# Nanobody swaps against a RelE/ParE family toxin

The target was a type II toxin-antitoxin system RelE/ParE family toxin from Legionellales.

Target sequence: MKIIKTKHFDKWAIKNRVSDESLNIAAKEIAIEIYEANYGGGVIKKRVANKGRGKSGSTRSIVAFKKGKHCFFVFGFEKNAKSDISSNEEKAFKIVAKSLLAYSDVEIDKLIEEGALVGVENE

Starting nanobody, numbered sequentially rather than by an antibody scheme: EVQLVESGGGLVQPGRSLTLSCAASGSISSLDTAGWYRQAPGKQRELVAAIILAELHYADSVKGRFTISRDNAKNSIYLQMNSLRPEDTALYYCARFVFGSDDDAYWGQGTQVTVSS

Modelled complex:
């Protein structure tokens, strides 16, 4: 299972000090069905630790995941800034998840090479 | 308030092309989500193409034939429709919303596309 960031999420994660280590932990938890919400269509809300800030991690990630597929981090937000995604955002994320989860391994590797996707270092 | 006005629809023969335009009355951020939806008589509105978080997405039925684009200088969103088929006949709507906002999506009035020999 590859763990992947969209370019938008990578920029957000850097700004919000969300490490690849925290994403690896979150992805492993998602793989064993530990998450905050499942919106269907492979769209999952997952708590991700905010490493290096001192307080407990209060960020949430929207993740595209299906069993036997790869794990894609799509969108991040802080709990205090946003309690949940809207109906319009949920519909949009289902569109994004369908696209991401349809990529073959070859297509994913090419997109990472081109910088359109960003791989998470495997531990 | 943002208003969206679609144009470019019409009657065309199968295999031909059309370009739809969606002009916004207010400024469009590069972070806005924008999309084209369509509704045929007696059917539910369906996604055709969208720009979501700066990425392009397409319904399977139009992939490879349709292209969505955005021109921020003209506050406009476009749908290039190539190799049109009778099943593409529908009322086409432009829509947008801003991520992180509780505001409802903004919709245009629609422009009719009819593909018939």
């Amino acid at each position: 299972m590859k763990i992947i960031k969209t370019k938008h999420f990578d920029k957000w994660a850097i700004k919000n000090r969300v490490s690849d280590e925290s994403l690896n932990i979150a992805a492993k938890e998602i793989a064993i069905e530990i998450y905050e919400a499942n919106y269907g269509g492979g769209v999952i809300k997952k708590r991700v630790a905010n490493k290096g800030r001192g307080k407990s991690g209060s960020t949430r990630s929207i993740v595209a995941f299906k069993k036997g597929k790869h794990c894609f981090f799509v969108f991040g937000f802080e709990k205090n800034a946003k309690s949940d995604i809207s109906s319009n955002e949920e519909k949009a994320f289902k569109i994004v998840a369908k696209s991401l989860l349809a990529y073959s391994d070859v297509e994913i590797d090419k997109l990472i090479e081109e910088g359109a996707l960003v791989g998470v270092e495997n531990e | 308030e943002v208003q969206l006005v679609e144009s470019g629809g019409g009657l065309v023969q199968p295999g031909r092309s059309l370009t739809l335009s969606c002009a916004a009355s207010g400024s469009i951020s590069s972070l806005d989500t924008a999309g084209w939806y369509r509704q045929a008589p007696g059917k539910q509105r369906e996604l055709v193409a969208a720009i979501i978080l700066a990425e392009l997405h397409y319904a399977d039925s139009v992939k490879g034939r349709f292209t969505i684009s955005r021109d921020n200088a003209k506050n406009s969103i476009y749908l290039q429709m190539n190799s049109l088929r009778p099943e593409d006949t529908a009322l086409y709507y432009c829509a947008r919303f801003v991520f992180g906002s509780d505001d409802d999506a903004y919709w245009g009035q629609g422009t009719q596309v009819t593909v018939s020999s």

All structures and outcomes here came from model predictions, not from experiments.

## 1. F99R

F99, in the binder's CDR3, rested against target F75, E89, A92 and F93. Compared with the starting sequence, the first working design, F99R was predicted to be far worse and was dropped. No reliable pose emerged, probably because a charged side chain suited this largely nonpolar patch poorly.

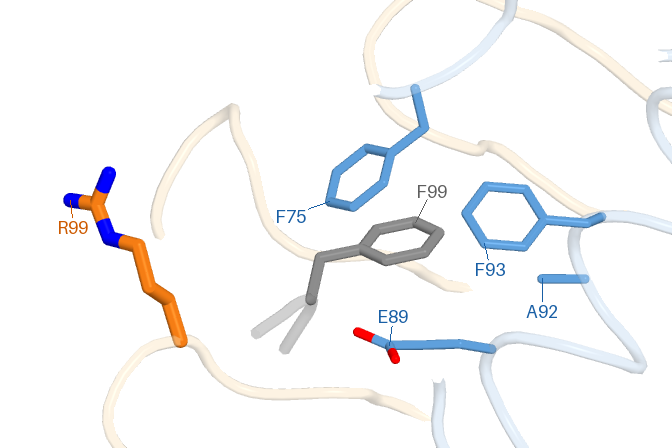
F99R laid onto the earlier pose, with the old side chain gray, the new one orange, and target F75, E89, A92 and F93 blue. These views use one predicted model apiece and draw its polar contacts as dashes; the discussion ignores those that don't recur across predictions.

## 2. D104Q

CDR3 residue D104 only grazed target N88. With the working design as baseline, D104Q lowered predicted affinity and was discarded. Glutamine made no lasting contact, and so small a change at the interface did not explain the loss.

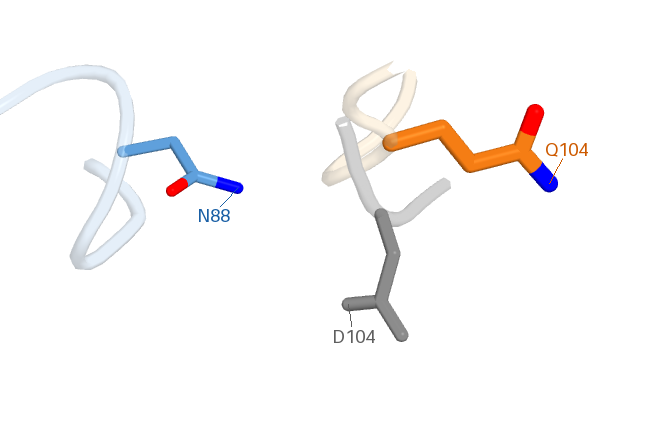
D104Q beside target N88.

## 3. E55I

E55, in CDR2, had no steady partner on the target. After E55I, the binder showed a gain in predicted affinity, and the swap was kept. Isoleucine packed against target T6, V96 and L100, while binder H57 lost touch with V96. Covering this mostly hydrophobic surface likely supplied the gain.

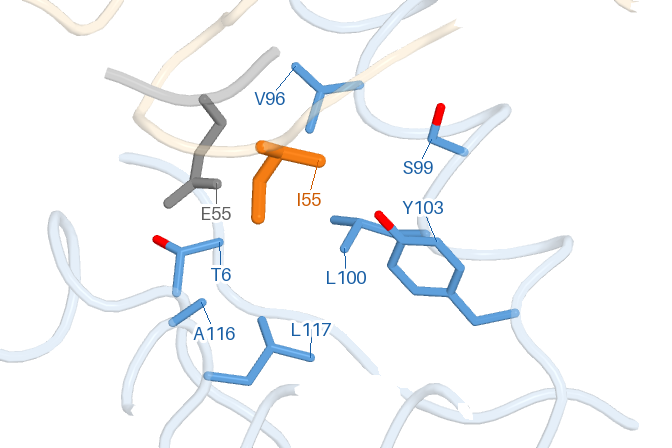
E55I among target residues including T6, V96 and L100.

## 4. D32I+L56I+F97K

D32 in CDR1 made no steady contact, L56 in CDR2 brushed target S99 and Y103, and F97 in CDR3 lay against target N88 and E89. Following the three swaps, the modelled complex was far less stable, and none was kept. The binder could not be placed with confidence. Losing its F97 ring may have contributed, but no swap was isolated.

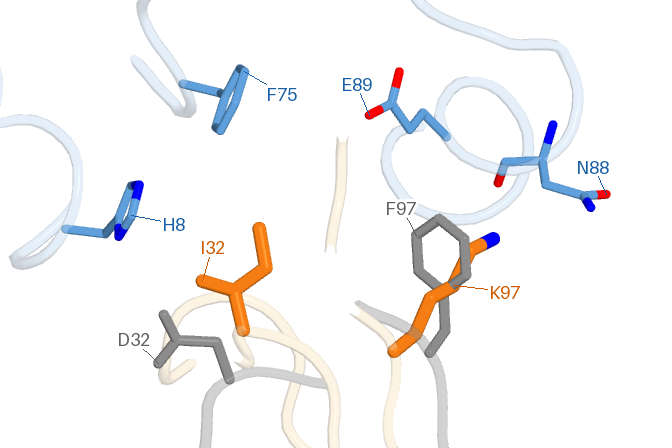
F97K and D32I with target H8, F75, N88 and E89.

## 5. F99R+G100H

Binder F99 touched target F75, E89, A92 and F93, and neighboring G100 made a backbone hydrogen bond to target E89. Against the working design, the pair was predicted to be far worse and was rejected. No dependable pose was found. F99R alone had already done as much, leaving the effect of G100H unknown.

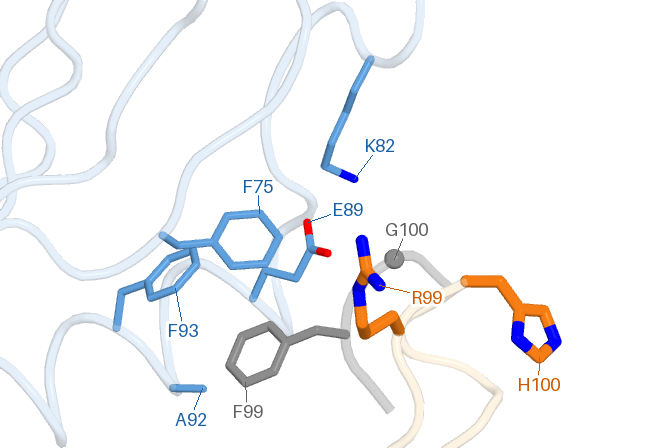
F99R+G100H laid onto the earlier pose, near target F75, K82, E89, A92 and F93.

## 6. D103E

D103, in CDR3, had no consistent contact with the target. D103E raised predicted affinity above baseline and joined the working design. Glutamate offered the same charge with a longer reach, but it too lacked a steady partner, so the contacts left the gain unexplained.

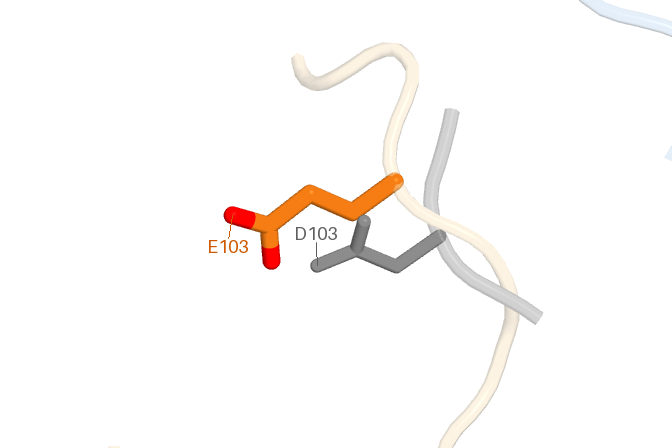
D103E, with no target residue close enough to draw.

## 7. A54G+F99I+A105I

A54 in CDR2 had no steady contact. In CDR3, F99 lay on target F75, E89, A92 and F93, and A105 skimmed target N88. After the swaps, the binder gained predicted affinity, and all three were carried forward.

Binder G54 remained unengaged, I99 held target F75, E89 and F93, and binder I105 packed against target N88. Isoleucine apparently preserved the nonpolar fit at 99 and added surface at 105, though the credit could not be divided.

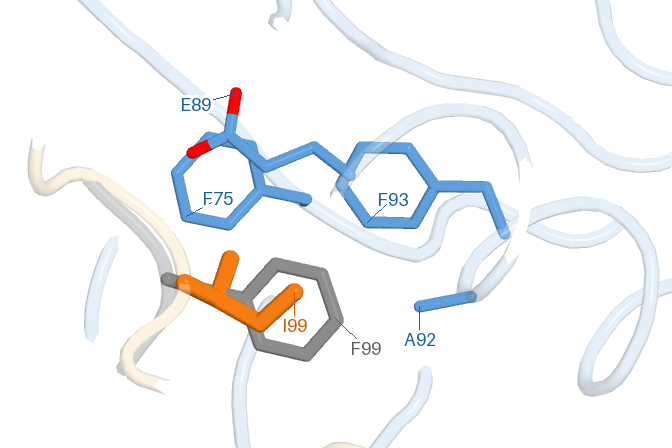
F99I with target F75, E89, A92 and F93.

## 8. I99Y+D102Y

In CDR3, I99 contacted target F75, E89 and F93, while binder D102 had no regular partner. Following I99Y+D102Y, the computed complex was far less stable, so the working design stood. No convincing pose remained. A tyrosine hydroxyl may have fitted the nonpolar patch badly, but D102Y could also have been responsible.

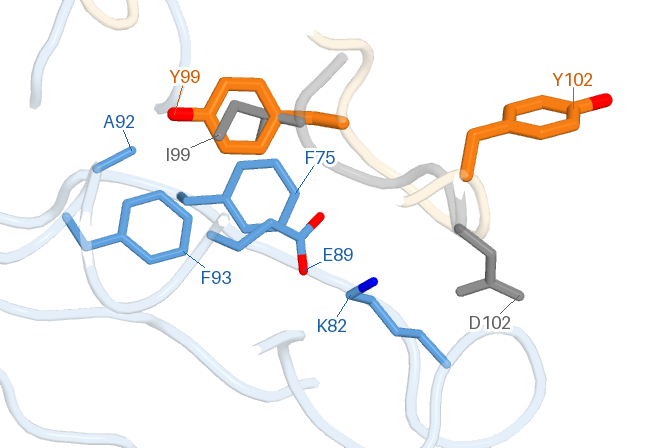
I99Y+D102Y near target F75, K82, E89, A92 and F93.

## 9. I55S+I99F

Binder I55 covered target T6, V96 and L100, and binder I99 met target F75, E89 and F93. The prediction for I55S+I99F was far worse than for the working design, and both were dropped. The pose was uncertain. Phenylalanine had been tolerated at 99 earlier, making the small, polar serine the likelier cause, although it was not tested alone.

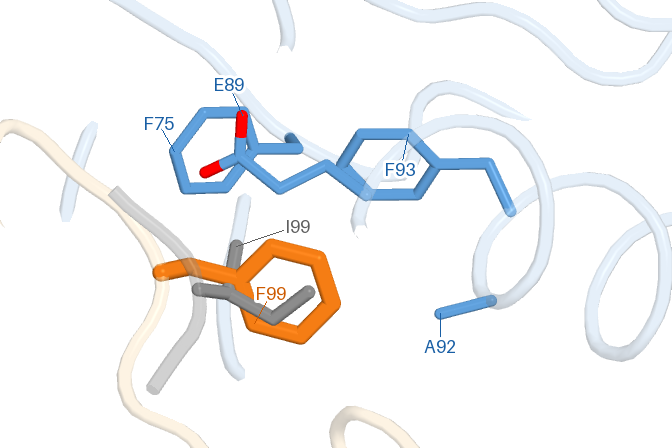
I99F with target F75, E89, A92 and F93.

## 10. G100A

Binder G100 formed a backbone hydrogen bond with target E89. Relative to the working design, G100A lowered predicted affinity and was set aside. Alanine only brushed E89, although binder L53 gained contact with target F93. The added methyl group may have disfavored the loop shape needed for the bond.

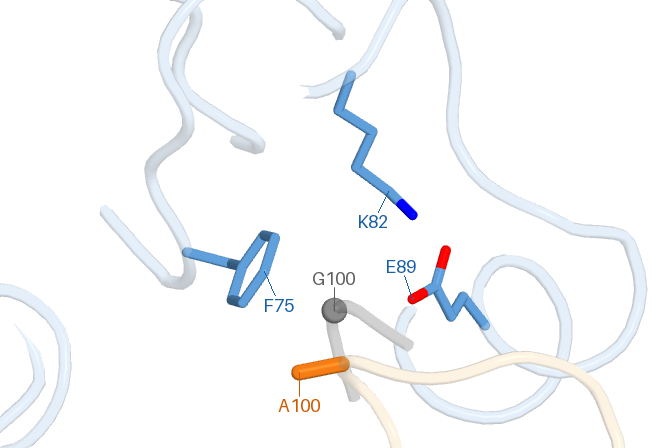
G100A beside target F75, K82 and E89.

## 11. F97R

Binder F97 lay against target N88, E89 and A92. After F97R, the binder showed a loss in predicted affinity, so phenylalanine stayed. Arginine packed against target N88 and hydrogen-bonded to its backbone, while binder I105 lost its contact there. The new bond apparently did not repay the lost packing.

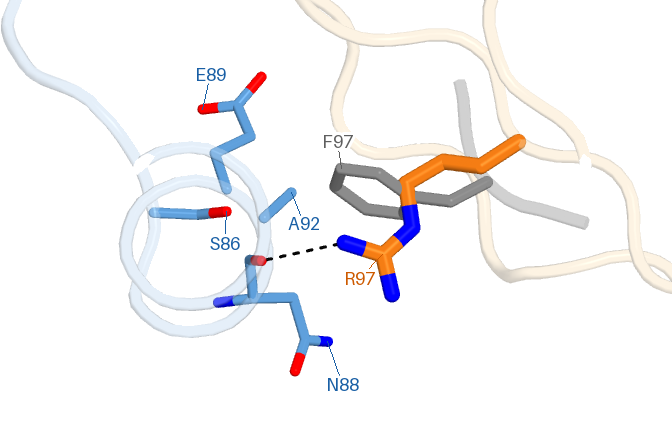
F97R with target S86, N88, E89 and A92.

## 12. H57Y

H57, in CDR2, rested on target I95 and hydrogen-bonded to target S99. Following H57Y, the modelled complex was about equally stable, and the working design was unchanged. Tyrosine kept the I95 contact without the bond, suggesting that ring packing mattered more.

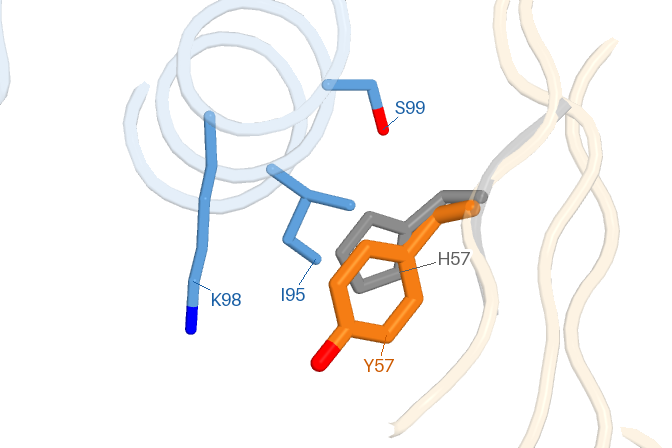
H57Y beside target I95, K98 and S99.

## 13. H57L

Binder H57 still engaged target I95 and S99. Against the working design, H57L was predicted to be far worse and was discarded. Leucine contacted target V96 instead, and binder I55 lost its hold on that residue. Since tyrosine had shed the hydrogen bond harmlessly, the missing ring and disturbed packing were the likelier causes.

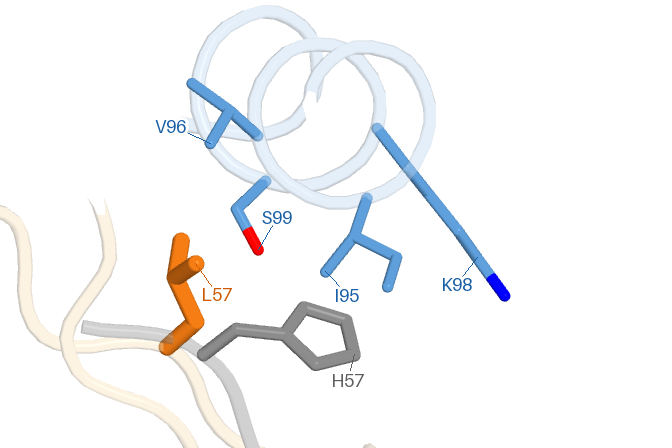
H57L with target I95, V96, K98 and S99.

## 14. L53I

L53, in CDR2, sat against target H8 and F75. L53I kept predicted affinity near baseline and was not adopted. Isoleucine retained target H8 and traded F75 for V74, apparently an even exchange of nonpolar contacts.

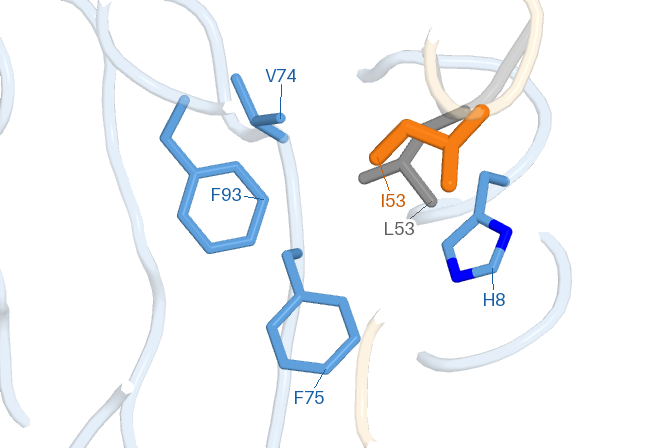
L53I among target H8, V74, F75 and F93.

## 15. V98E

V98, in CDR3, made no sustained target contact. After V98E, predicted affinity was roughly level with the working design, which kept its valine. Glutamate also found no partner, perhaps leaving its charge comfortably in solvent.

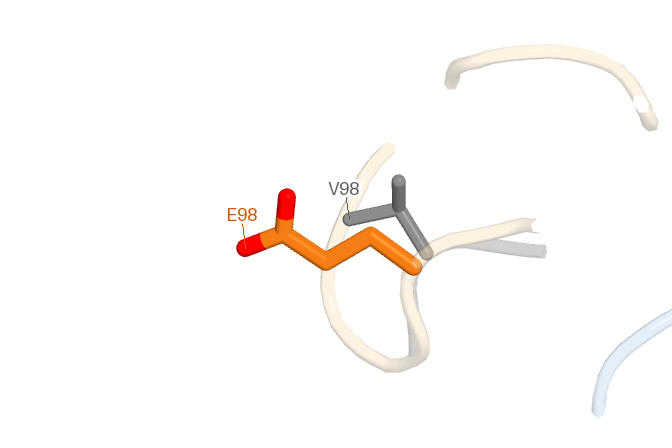
V98E, with no target residue in drawing range.

## 16. T33N

T33, in CDR1, had no stable contact with the target. Following T33N, the predicted complex was more stable, and the swap was kept.

Asparagine made no steady contact either, but binder L53 moved from target F75 to F93, binder F97 reached target I95, and binder S101 gained a backbone hydrogen bond to target E89. The benefit may have come indirectly, through repositioned loops.

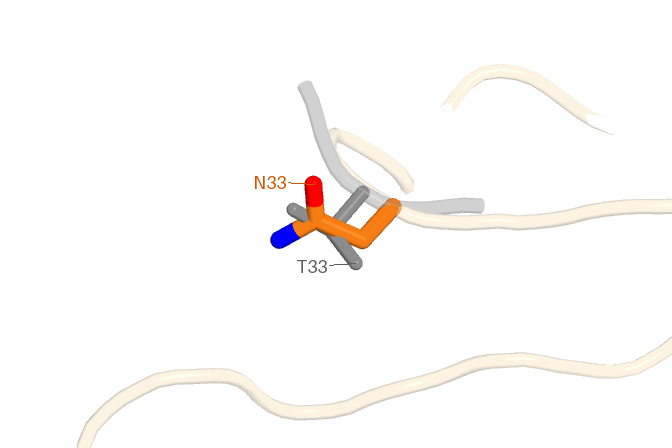
T33N, with no target residue near enough to show.

## 17. H57Y+V98G

Binder H57 now touched target I95 and K98 and hydrogen-bonded to S99, while binder V98 grazed target E89. Compared with the working design, H57Y+V98G was predicted to be better, and both were retained.

Tyrosine rested on target I95, and glycine skimmed target N88 and E89. Binder E103 gained a salt bridge to target K82, and binder L53 and I99 picked up target F75 and A92, respectively. In exchange, binder F97 left target A92, and binder I99 and S101 let go of target E89. H57Y had been neutral in an earlier design, so glycine may have let CDR3 resettle, but V98G was never tried alone.

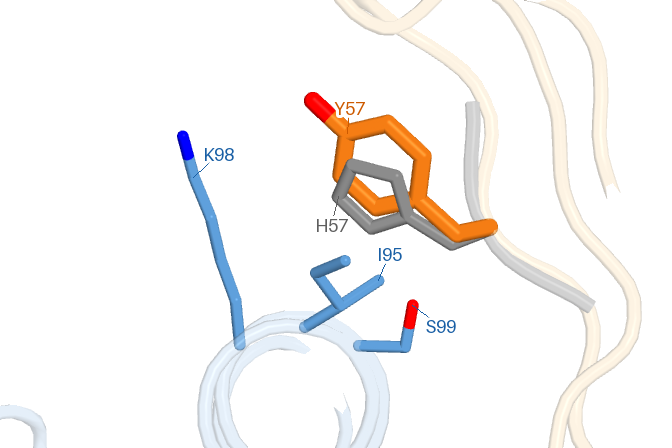
H57Y with target I95, K98 and S99.

## 18. G98K

Binder G98 lightly touched target N88 and E89. With the working design as baseline, G98K lowered predicted affinity and was dropped. Lysine found no steady partner, and the salt bridge from binder E103 to target K82 disappeared. Binder F97 and I99 also lost target I95 and A92, respectively. This loop arrangement may have depended on glycine's flexibility, though the added charge could also have mattered.

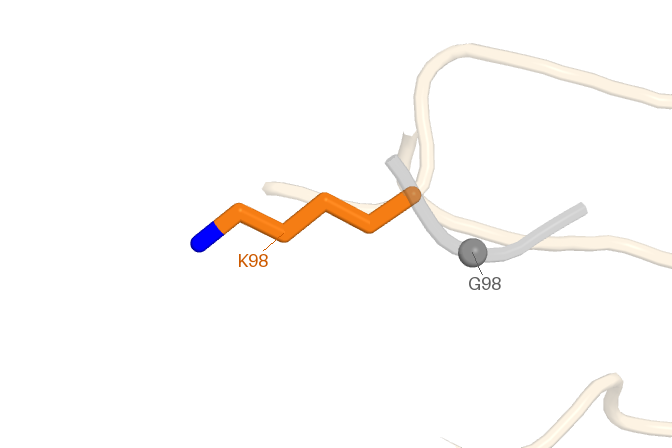
G98K, with the old binder laid onto the new pose and no target residue close enough to draw.

## The final design and what the target favored

The best design came from step 17 and was predicted to be far better than the start, with a confidently modelled interface. It carried T33N+A54G+E55I+H57Y+V98G+F99I+D103E+A105I.

Final sequence: EVQLVESGGGLVQPGRSLTLSCAASGSISSLDNAGWYRQAPGKQRELVAAIILGILYYADSVKGRFTISRDNAKNSIYLQMNSLRPEDTALYYCARFGIGSDEDIYWGQGTQVTVSS

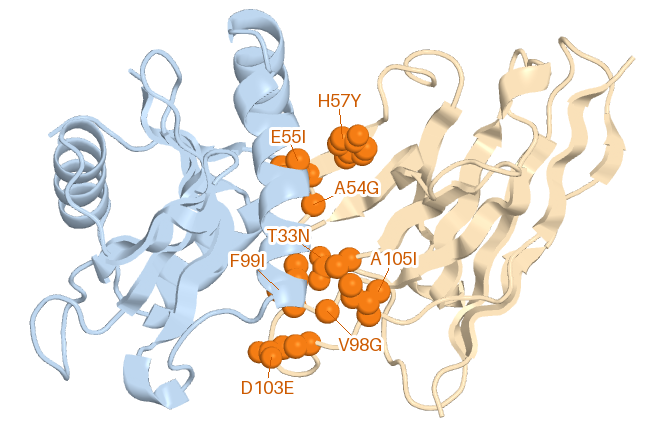
The final complex, with the target pale blue, the binder pale orange and side chains that differ from the start as orange spheres.

The predictions favored nonpolar coverage of the target's helical A92, F93, I95, V96 and L100, along with T6, H8 and F75. Binder L47, I52, L53, I55, Y57, F97 and I99 supplied it, though the first two were never varied. The preferred side chains were isoleucine at 55, leucine or isoleucine at 53, an aromatic ring at 57, phenylalanine at 97, and isoleucine or phenylalanine at 99.

At the polar edge, binder G100 made a backbone hydrogen bond to target E89, binder E103 paired with target K82, and binder I105 leaned on target N88. Binder L56 added a backbone bond to target S99, while binder N33 and G98 may have helped through loop shape. The predictions argued against positive charge at binder positions 97 to 99, leucine at 57, replacing glycine at 100 and, less certainly, a small polar residue at 55.